# Fitting a minibinder to an ABC transporter subunit

A phenylalanine sits in a loop of the target, with a leucine on one side and a serine and an arginine on the other. The target is the ATP-binding protein of a metal ABC transporter from an unclassified Methanoregula.

Target sequence: MPVDGLANNRPVCLRADNISFSYGGDRVLENISLSIRQEEFVGIAGLNGSGKTTLLKILVGLLRPDTGTVEFTCHKGECEGRIPCRPCIGYVPQQAALRQQQFPVTVREVVAMGAYGQSGLFSRQTKDDIRIIDKTIAEAGLGRVAGELFSDLSGGQQQRVLIARALVGNPHILALDEPTNGVDARSKEEFYSLLSHLHSTHKLTVLLILHDLTELSRTMERIIFLHHRIIYDGPAAALGPDGLWNLMVRAGKE

Starting minibinder: MRRYRIVAEFIPYGGQRYVRLFAFLDDGGMYFQDFPVDPDDTDEERLAAEALRRFLRLIREAE

In silico complex, binder last:
């Protein structure tokens, strides 16, 4: 079994084998294979147009690859009688996609949207759901703004609301697509502090697409550098001070 | 008089596409339902309107 150089004894929770994908004939991903272990904190980096968002969407099941397979492994017992046991993945999309959520909804209501069941059947929110929603809001540091409109919040606060929405479903994997894009430096620091806390206390597996290549490398165990193919997949510490710059130069040569 | 604030999202999932509807009530409660749709159908306004009619019927029947 290949050595990932990280959390060696933890089970694989997500495996992609020979993934390829094209948009209208334009090859976006070519022969991608990788494994993610439980409780890893993985950064995905690369130049714009390198396939990062596409890869993340395929890994979390939002996009079907042209070839290859993705498997998520649940190491739990049987299902609770609704749907066959499946991994629960919390997805936080790019901020550009959030512009379409300008409806007058409160913070609590946005978080509540994450508490729906996996069945997709008609349901009414329960009192236990309300309790979980309020607990998740508090953990994200949003207690004071729970009744305010989502659209009235700062970009950093909005990102924390979307994390809470993704968490209220109690996921095993949290996948984030450029979550700090358009967020000021202080709010970015607070965001990464929250993410680090959630990773350690909830024992979450984190997949994070980096917006800014001046990333928090000490907090990330593993970096995948993407340019249609995996250019690098290994410990962030092994890259050295100029490592990401050198990978960018290699990718720019195409 | 019962008021609902309705939010709709289009969700891709596992090679399928859904209109996901939420109805928020004044008492803090919420109804929700996913409605499968043809992934190749791009008329989101019509799809949402069709799903909304079905959703409102379900809500009336539940109350």
């Amino acid at each position: 079994m290949p050595v990932d150089g990280l959390a060696n004894n933890r089970p694989v929770c997500l495996r992609a084998d020979n993934i390829s994908f094209s948009y209208g004939g334009d090859r976006v991903l070519e022969n991608i294979s990788l494994s993610i272990r439980q409780e890893e904190f993985v950064g995905i980096a690369g130049l714009n147009g390198s396939g990062k968002t596409t890869l993340l969407k395929i890994l979390v099941g939002l996009l079907r690859p042209d070839t290859g397979t993705v498997e998520f492994t649940c190491h739990k017992g049987e299902c609770e009688g609704r749907i066959p046991c499946r991994p629960c993945i919390g997805y936080v999309p790019q901020q550009a996609a959030l512009r379409q959520q300008q409806f007058p909804v409160t913070v609590r209501e946005v978080v509540a949207m994450g508490a729906y069941g996996q069945s997709g059947l008609f349901s009414r929110q329960t009192k236990d759901d309300i309790r979980i929603i309020d607990k998740t809001i508090a953990e994200a540091g949003l207690g004071r703004v729970a009744g305010e409109l989502f659209s009235d919040l700062s970009g950093g606060q909005q990102q924390r609301v979307l994390i809470a929405r993704a968490l209220v479903g109690n996921p095993h994997i949290l996948a984030l697509d450029e979550p700090t894009n358009g967020v000021d430096a202080r709010s970015k620091e607070e965001f990464y502090s929250l993410l680090s806390h959630l990773h350690s206390t909830h024992k979450l597996t984190v997949l994070l697409i980096l917006h800014d290549l001046t990333e928090l490398s000490r907090t990330m165990e593993r970096i995948i550098f993407l340019h249609h193919r995996i250019i690098y997949d290994g410990p962030a510490a092994a890259l050295g001070p100029d490592g990401l710059w050198n990978l960018m130069v290699r990718a720019g040569k195409e | 008089m019962r008021r609902y604030r309705i939010v709709a999202e289009f969700i891709p999932y596992g090679g399928q596409r859904y209109v996901r509807l939420f109805a928020f009530l004044d008492d803090g409660g919420m109804y929700f339902q996913d409605f499968p749709v043809d992934p190749d159908d791009t008329d989101e306004e019509r799809l949402a309107a069709e799903a909304l009619r079905r959703f409102l019927r379900l809500i009336r029947e539940a109350e």

Every structure and effect on binding described here is inferred by computation, and none has been measured. The 63-residue starting design cannot be placed reliably on the target. Each variant mutates the best design so far and is compared with it.

## 1. Position 29

Aspartate in place of Gly29, on the binder's third strand, is predicted to be advantageous. The binder now takes a defined position, with Asp29 lying against target Arg124 in a salt bridge. Glycine has no side chain to offer, so the new charge pair plausibly anchors the strand. Asp29 is kept.

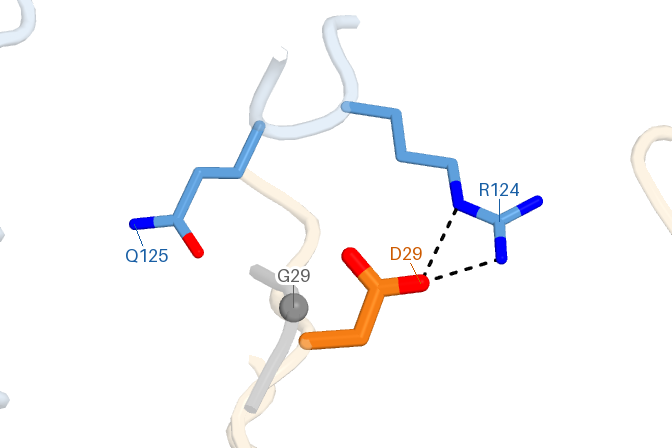
Aspartate (orange) in place of Gly29 (gray), with target Arg124 and Gln125 (blue). Dashes in these pictures mark polar contacts in a single prediction; some don't hold up in repeat predictions, and the text doesn't count them.

## 2. Positions 9 and 29

With aspartate in place of Glu9 and serine in place of Asp29, the variant is far inferior by the score. First-strand Glu9 had rested on target Met113, and Asp29 had paired with target Arg124. No dependable binding mode remains, perhaps because neutral serine cannot form the salt bridge, though the shorter acid may contribute. Neither mutation is kept.

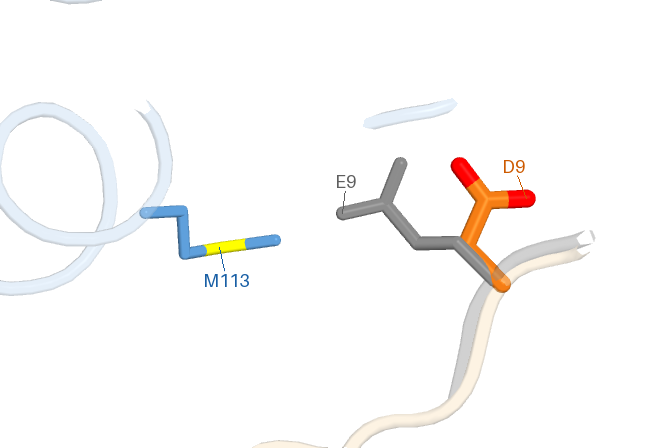
Aspartate in place of Glu9, overlaid on the earlier pose, with target Met113.

## 3. Positions 24 and 31

Methionine in place of both Phe24 and Tyr31 is predicted to be damaging. Second-strand Phe24 had covered target Glu109 and Met113, while Tyr31 lay against target Phe122 and Arg124, hydrogen bonding to the latter. Flexible methionines may substitute poorly for flat rings, and the binder's placement becomes uncertain. Both rings stay.

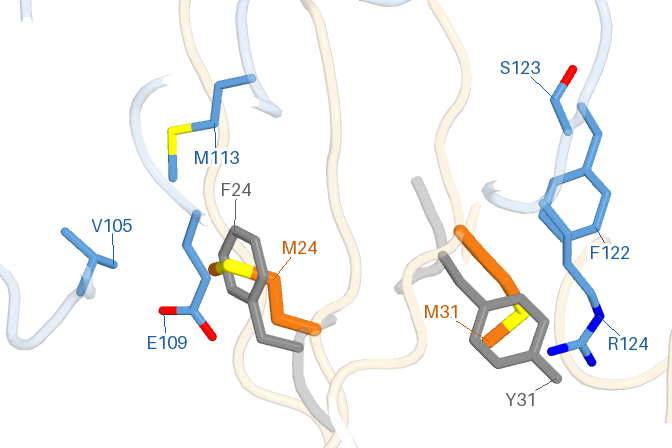
Methionines in place of Phe24 and Tyr31, with target Glu109, Met113, Phe122 and Arg124.

## 4. Positions 9 and 22

Arginine in place of both Glu9 and Phe22 gives a variant that is inferior by the score. Both original residues, on the first and second strands, had touched target Met113. Two positive charges probably suit that nonpolar side chain poorly, and no convincing complex emerges. The variant is dropped.

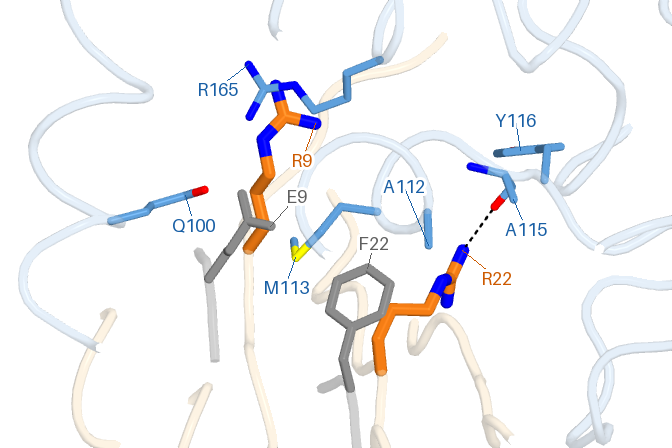
Arginines in place of Phe22 and Glu9, with target Met113, Tyr116 and Arg165.

## 5. Positions 15, 32 and 34

Isoleucine in place of both Gly15 and Asp34, with leucine in place of Phe32, is predicted to be damaging. Third-strand Phe32 had leaned on target Tyr116 and Ser123, sharing a backbone hydrogen bond with the serine. The other two residues had only grazed the target. Losing the ring may explain why docking becomes unreliable, but so might stiffening the loop at Gly15. All three mutations are discarded.

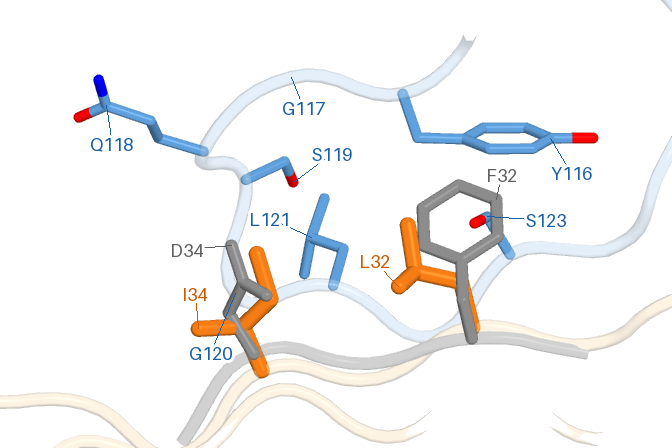
Leucine in place of Phe32 and isoleucine in place of Asp34, with target Tyr116, Gln118 and Ser123.

## 6. Positions 8, 12 and 22

A variant with valine in place of Ala8, asparagine in place of Pro12 and leucine in place of Phe22 is inferior by the score. On the first strand, Ala8 had brushed target Phe103 and Pro12 target Leu62. Phe22 had fuller contact with target Met113, so its ring may be the greater loss. The variant has no clear placement and is set aside.

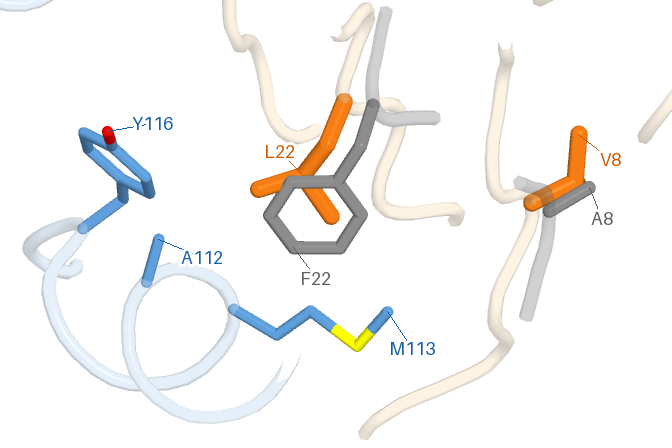
Leucine in place of Phe22 and valine in place of Ala8, with target Ala112, Met113 and Tyr116.

## 7. Positions 29, 31 and 34

Serine in place of Asp29, alanine in place of Tyr31 and asparagine in place of Asp34 are together predicted to be damaging. Asp34 had made only glancing contact, but Asp29 and Tyr31 had both engaged target Arg124. Removing that arginine's charge partner and neighboring ring probably explains the uncertain docking. Nothing carries forward.

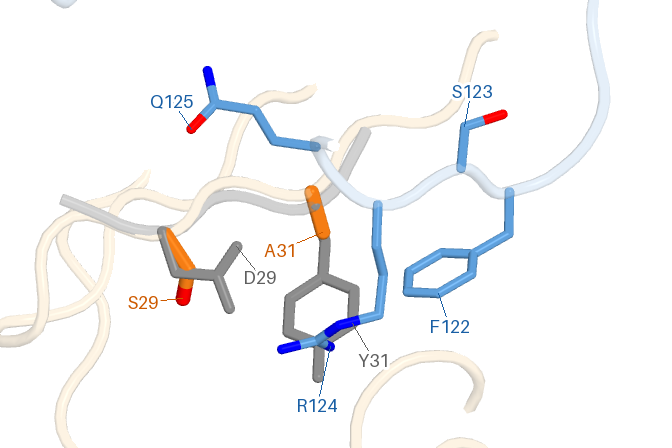
Alanine in place of Tyr31 and serine in place of Asp29, with target Phe122 and Arg124.

## 8. Positions 31 and 58

Phenylalanine in place of Tyr31, with glutamine in place of Leu58, is superior by the score. Phe31 loses the hydrogen bond to target Arg124 but still lies against it and target Phe122, suggesting that the ring matters more than the hydroxyl. On the binder's helix, Gln58 retains contact with target Phe122.

Binder Val7, Pro12 and Arg20 gain contacts, while Gly14 loses a backbone hydrogen bond to target Gly61. Neither mutation can be credited alone, and both are kept.

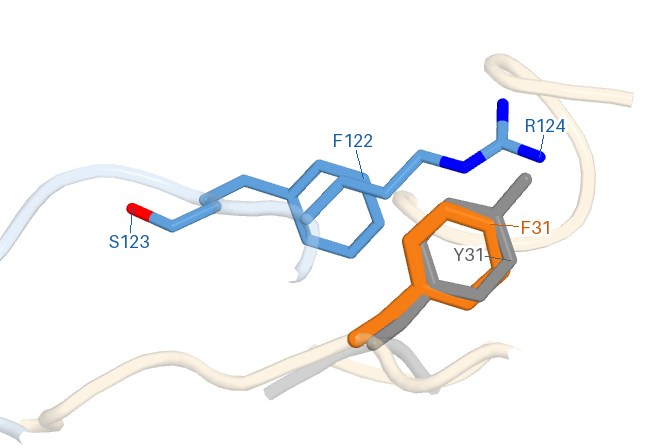
Phenylalanine in place of Tyr31, with target Phe122, Ser123 and Arg124.

## 9. Positions 13, 32 and 33

Tryptophan in place of Tyr13, histidine in place of Phe32 and leucine in place of Gln33 are predicted to be severely damaging together. Tyr13 had touched target Gln118, and Phe32 target Pro84, Tyr116 and Ser123. Gln33 had hydrogen bonded to the backbone of target Gly120 while lying along Leu121 and Phe122.

Histidine is more polar than phenylalanine, and leucine's side chain cannot hydrogen bond, so either could unsettle the third strand. The variant lacks a credible binding mode and is rejected.

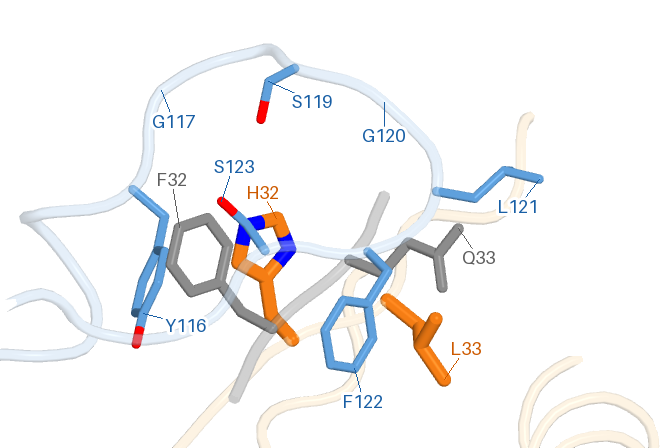
Histidine in place of Phe32 and leucine in place of Gln33, with target Tyr116, Gly120 and Phe122.

## 10. Positions 7 and 12

Asparagine in place of Val7 and glutamine in place of Pro12 leave the design far inferior by the score. Val7 had rested on target Met113, and Pro12 on target Gly61 and Leu62. Polar amides are costly to bury against such nonpolar surfaces, which may be why the binder no longer settles. Both mutations are dropped.

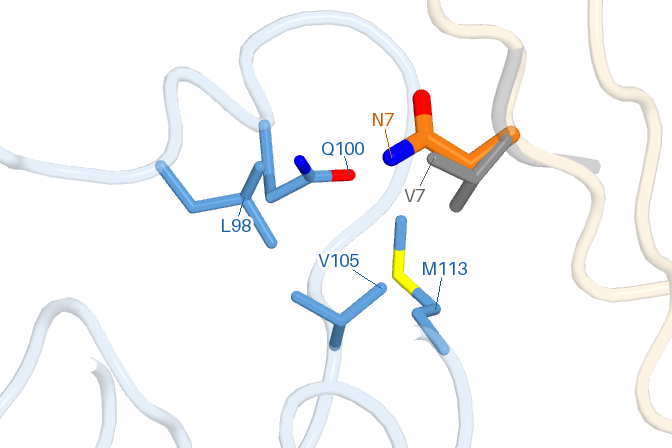
Asparagine in place of Val7, overlaid on the earlier pose, with target Val105 and Met113.

## 11. Positions 8, 13 and 34

Proline in place of Ala8, tryptophan in place of Tyr13 and glutamate in place of Asp34 are jointly predicted to be advantageous. The binder shifts, and Pro8 meets target Phe103, whereas alanine had no consistent partner. Trp13 exchanges tyrosine's contact with target Gln118 for target Leu62, Ile83, Cys85 and Arg86, a largely nonpolar patch suited to a broad ring. Glu34 forms a salt bridge with target Arg86, replacing aspartate's hydrogen bonds to target Ser119.

Binder Gly14 also regains its backbone bond, and all three mutations are kept. The same tryptophan appears in variant 9, a reminder that a group's outcome does not judge each member.

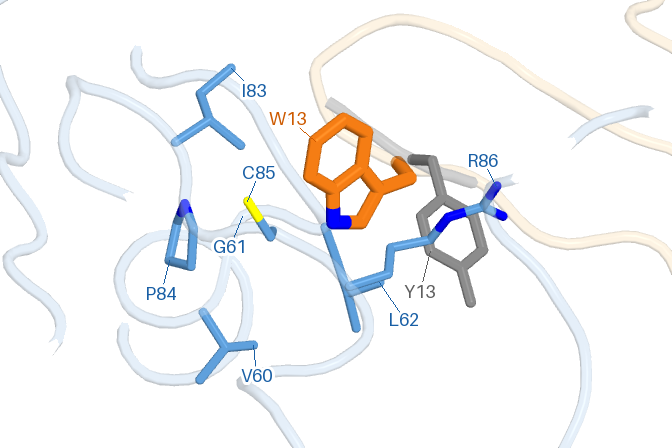
Tryptophan in place of Tyr13, the old binder overlaid on the new pose, with target Leu62, Ile83, Cys85 and Arg86.

## 12. Positions 9, 30 and 32

Combining aspartate in place of Glu9, phenylalanine in place of Met30 and tryptophan in place of Phe32 is predicted to be highly damaging. Glu9 by now has a salt bridge with target Arg165, which the shorter aspartate loses. Phe30 still touches target Ala112 but gives up Tyr116 and Gln125, while Trp32 retains only target Tyr116. Backbone hydrogen bonds to target Ser123 and Gln125 disappear, suggesting that the larger rings pry the strand away. The variant is discarded.

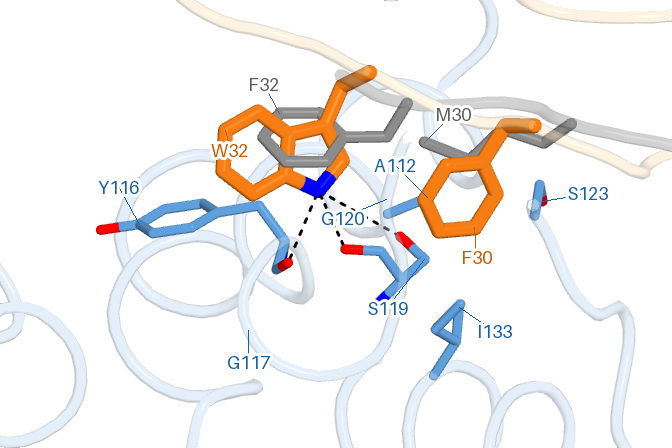
Tryptophan in place of Phe32 and phenylalanine in place of Met30, with target Ala112, Tyr116 and Ser123.

## 13. Positions 7, 33 and 55

With leucine in place of Val7, arginine in place of Gln33 and glycine in place of Phe55, the design is far inferior by the score. Val7 had contacted target Phe103, while Gln33 and Phe55 both met target Phe122. Glycine removes a ring and may weaken the binder's helix, one possible reason no reliable complex forms. None is retained.

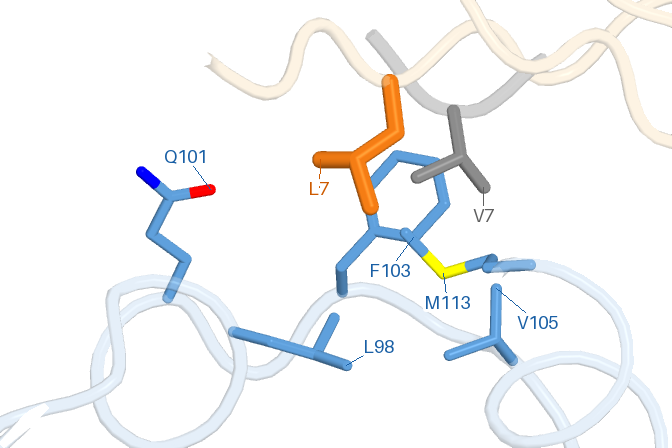
Leucine in place of Val7, with target Phe103, Val105 and Met113.

## 14. Positions 15 and 33

Proline in place of Gly15, with methionine in place of Gln33, is predicted to be strongly damaging. Loop position 15 trades a faint contact with target Arg64 for packing against target Ile83, and Met33 still meets target Phe122. The contacts do not explain so large a drop. The best design so far stands.

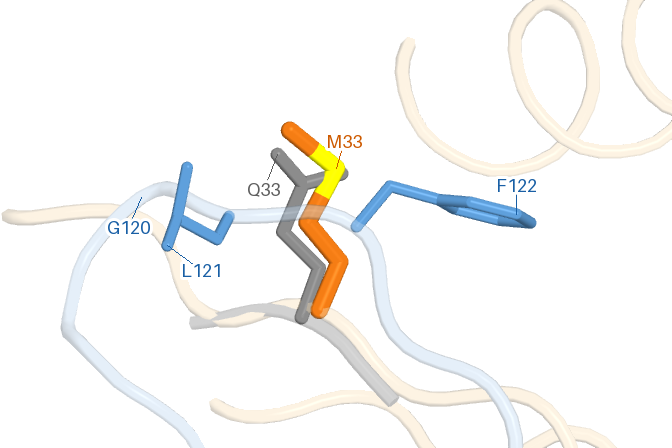
Methionine in place of Gln33, with target Gly120, Leu121 and Phe122.

## 15. Positions 12 and 59

Threonine in place of Pro12 and leucine in place of Ile59 make a variant superior by the score. Position 12 still skims target Leu62, and helix position 59 still rests on target Phe122. Binder Trp13 gains a hydrogen bond to the backbone of target Pro84, perhaps because replacing its proline neighbor frees the strand, though leucine may also help. Both mutations carry forward.

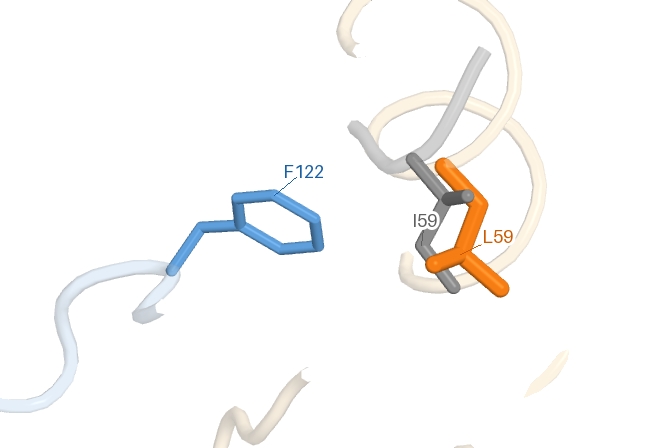
Leucine in place of Ile59, with target Phe122.

## 16. Positions 12, 30 and 58

Aspartate in place of Thr12, serine in place of Met30 and lysine in place of Gln58 are predicted to be advantageous as a set. Ser30 replaces methionine's packing against target Tyr116 and Gln125 with hydrogen bonds to both, and preserves the backbone pairing with Gln125. A small hydroxyl seems to suit these polar partners, although its effect is not isolated.

Positions 12 and 58 keep their earlier contacts. Binder Phe22 and Phe31 gain contacts with target Tyr116, and binder Arg2 no longer sits near the like charge of target Arg124. All three mutations are kept.

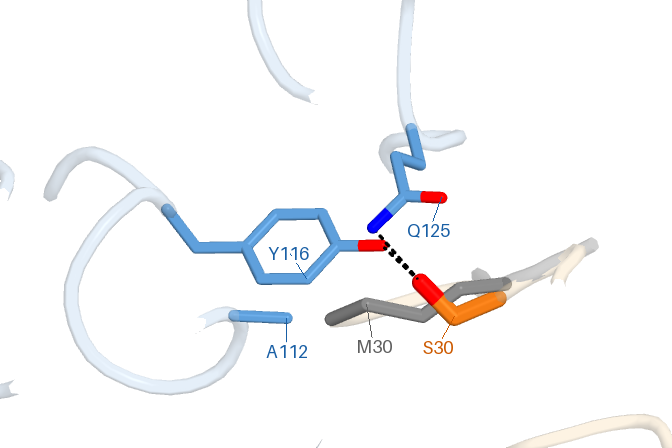
Serine in place of Met30, with target Ala112, Tyr116 and Gln125.

## What this target wants

Variant 16 is the best overall, far superior to the start by the score, with a confidently predicted interface.

Final sequence: MRRYRIVPEFIDWGGQRYVRLFAFLDDGDSFFQEFPVDPDDTDEERLAAEALRRFLRKLREAE

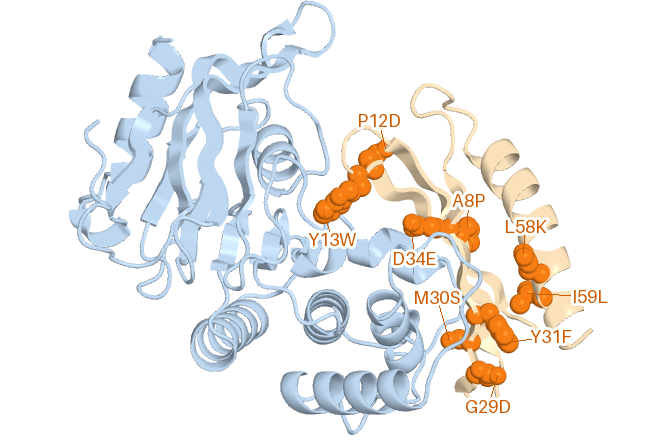
The final complex, with the target pale blue, the binder pale orange and side chains that differ from the start as orange spheres.

The predictions favor a third strand whose backbone pairs with target Ser123 and Gln125. Along it, they favor acids at binder positions 29 and 34, facing target Arg124 and Arg86, a small hydrogen-bonding residue at 30, phenylalanines at 31 and 32, and glutamine at 33. Target Phe122 is surrounded by binder Phe31 and Gln33 and by helix residues Phe55, Lys58, Leu59 and Ala62.

On the other strands, the favored design offers nonpolar residues at 7 and 8 to target Phe103, and rings at 22 and 24 to target Met113. Its Glu9 reaches target Arg165, while Trp13 covers the patch around target Leu62 and Ile83. Binder positions 12 and 58 accept several side chains.

The predictions argue against neutralizing binder Asp29, shortening Glu9, stripping the interface rings, enlarging positions 30 and 32 together, or replacing Val7, Gly15 or Gln33. These warnings all come from combined mutations, so each is tentative for any single position.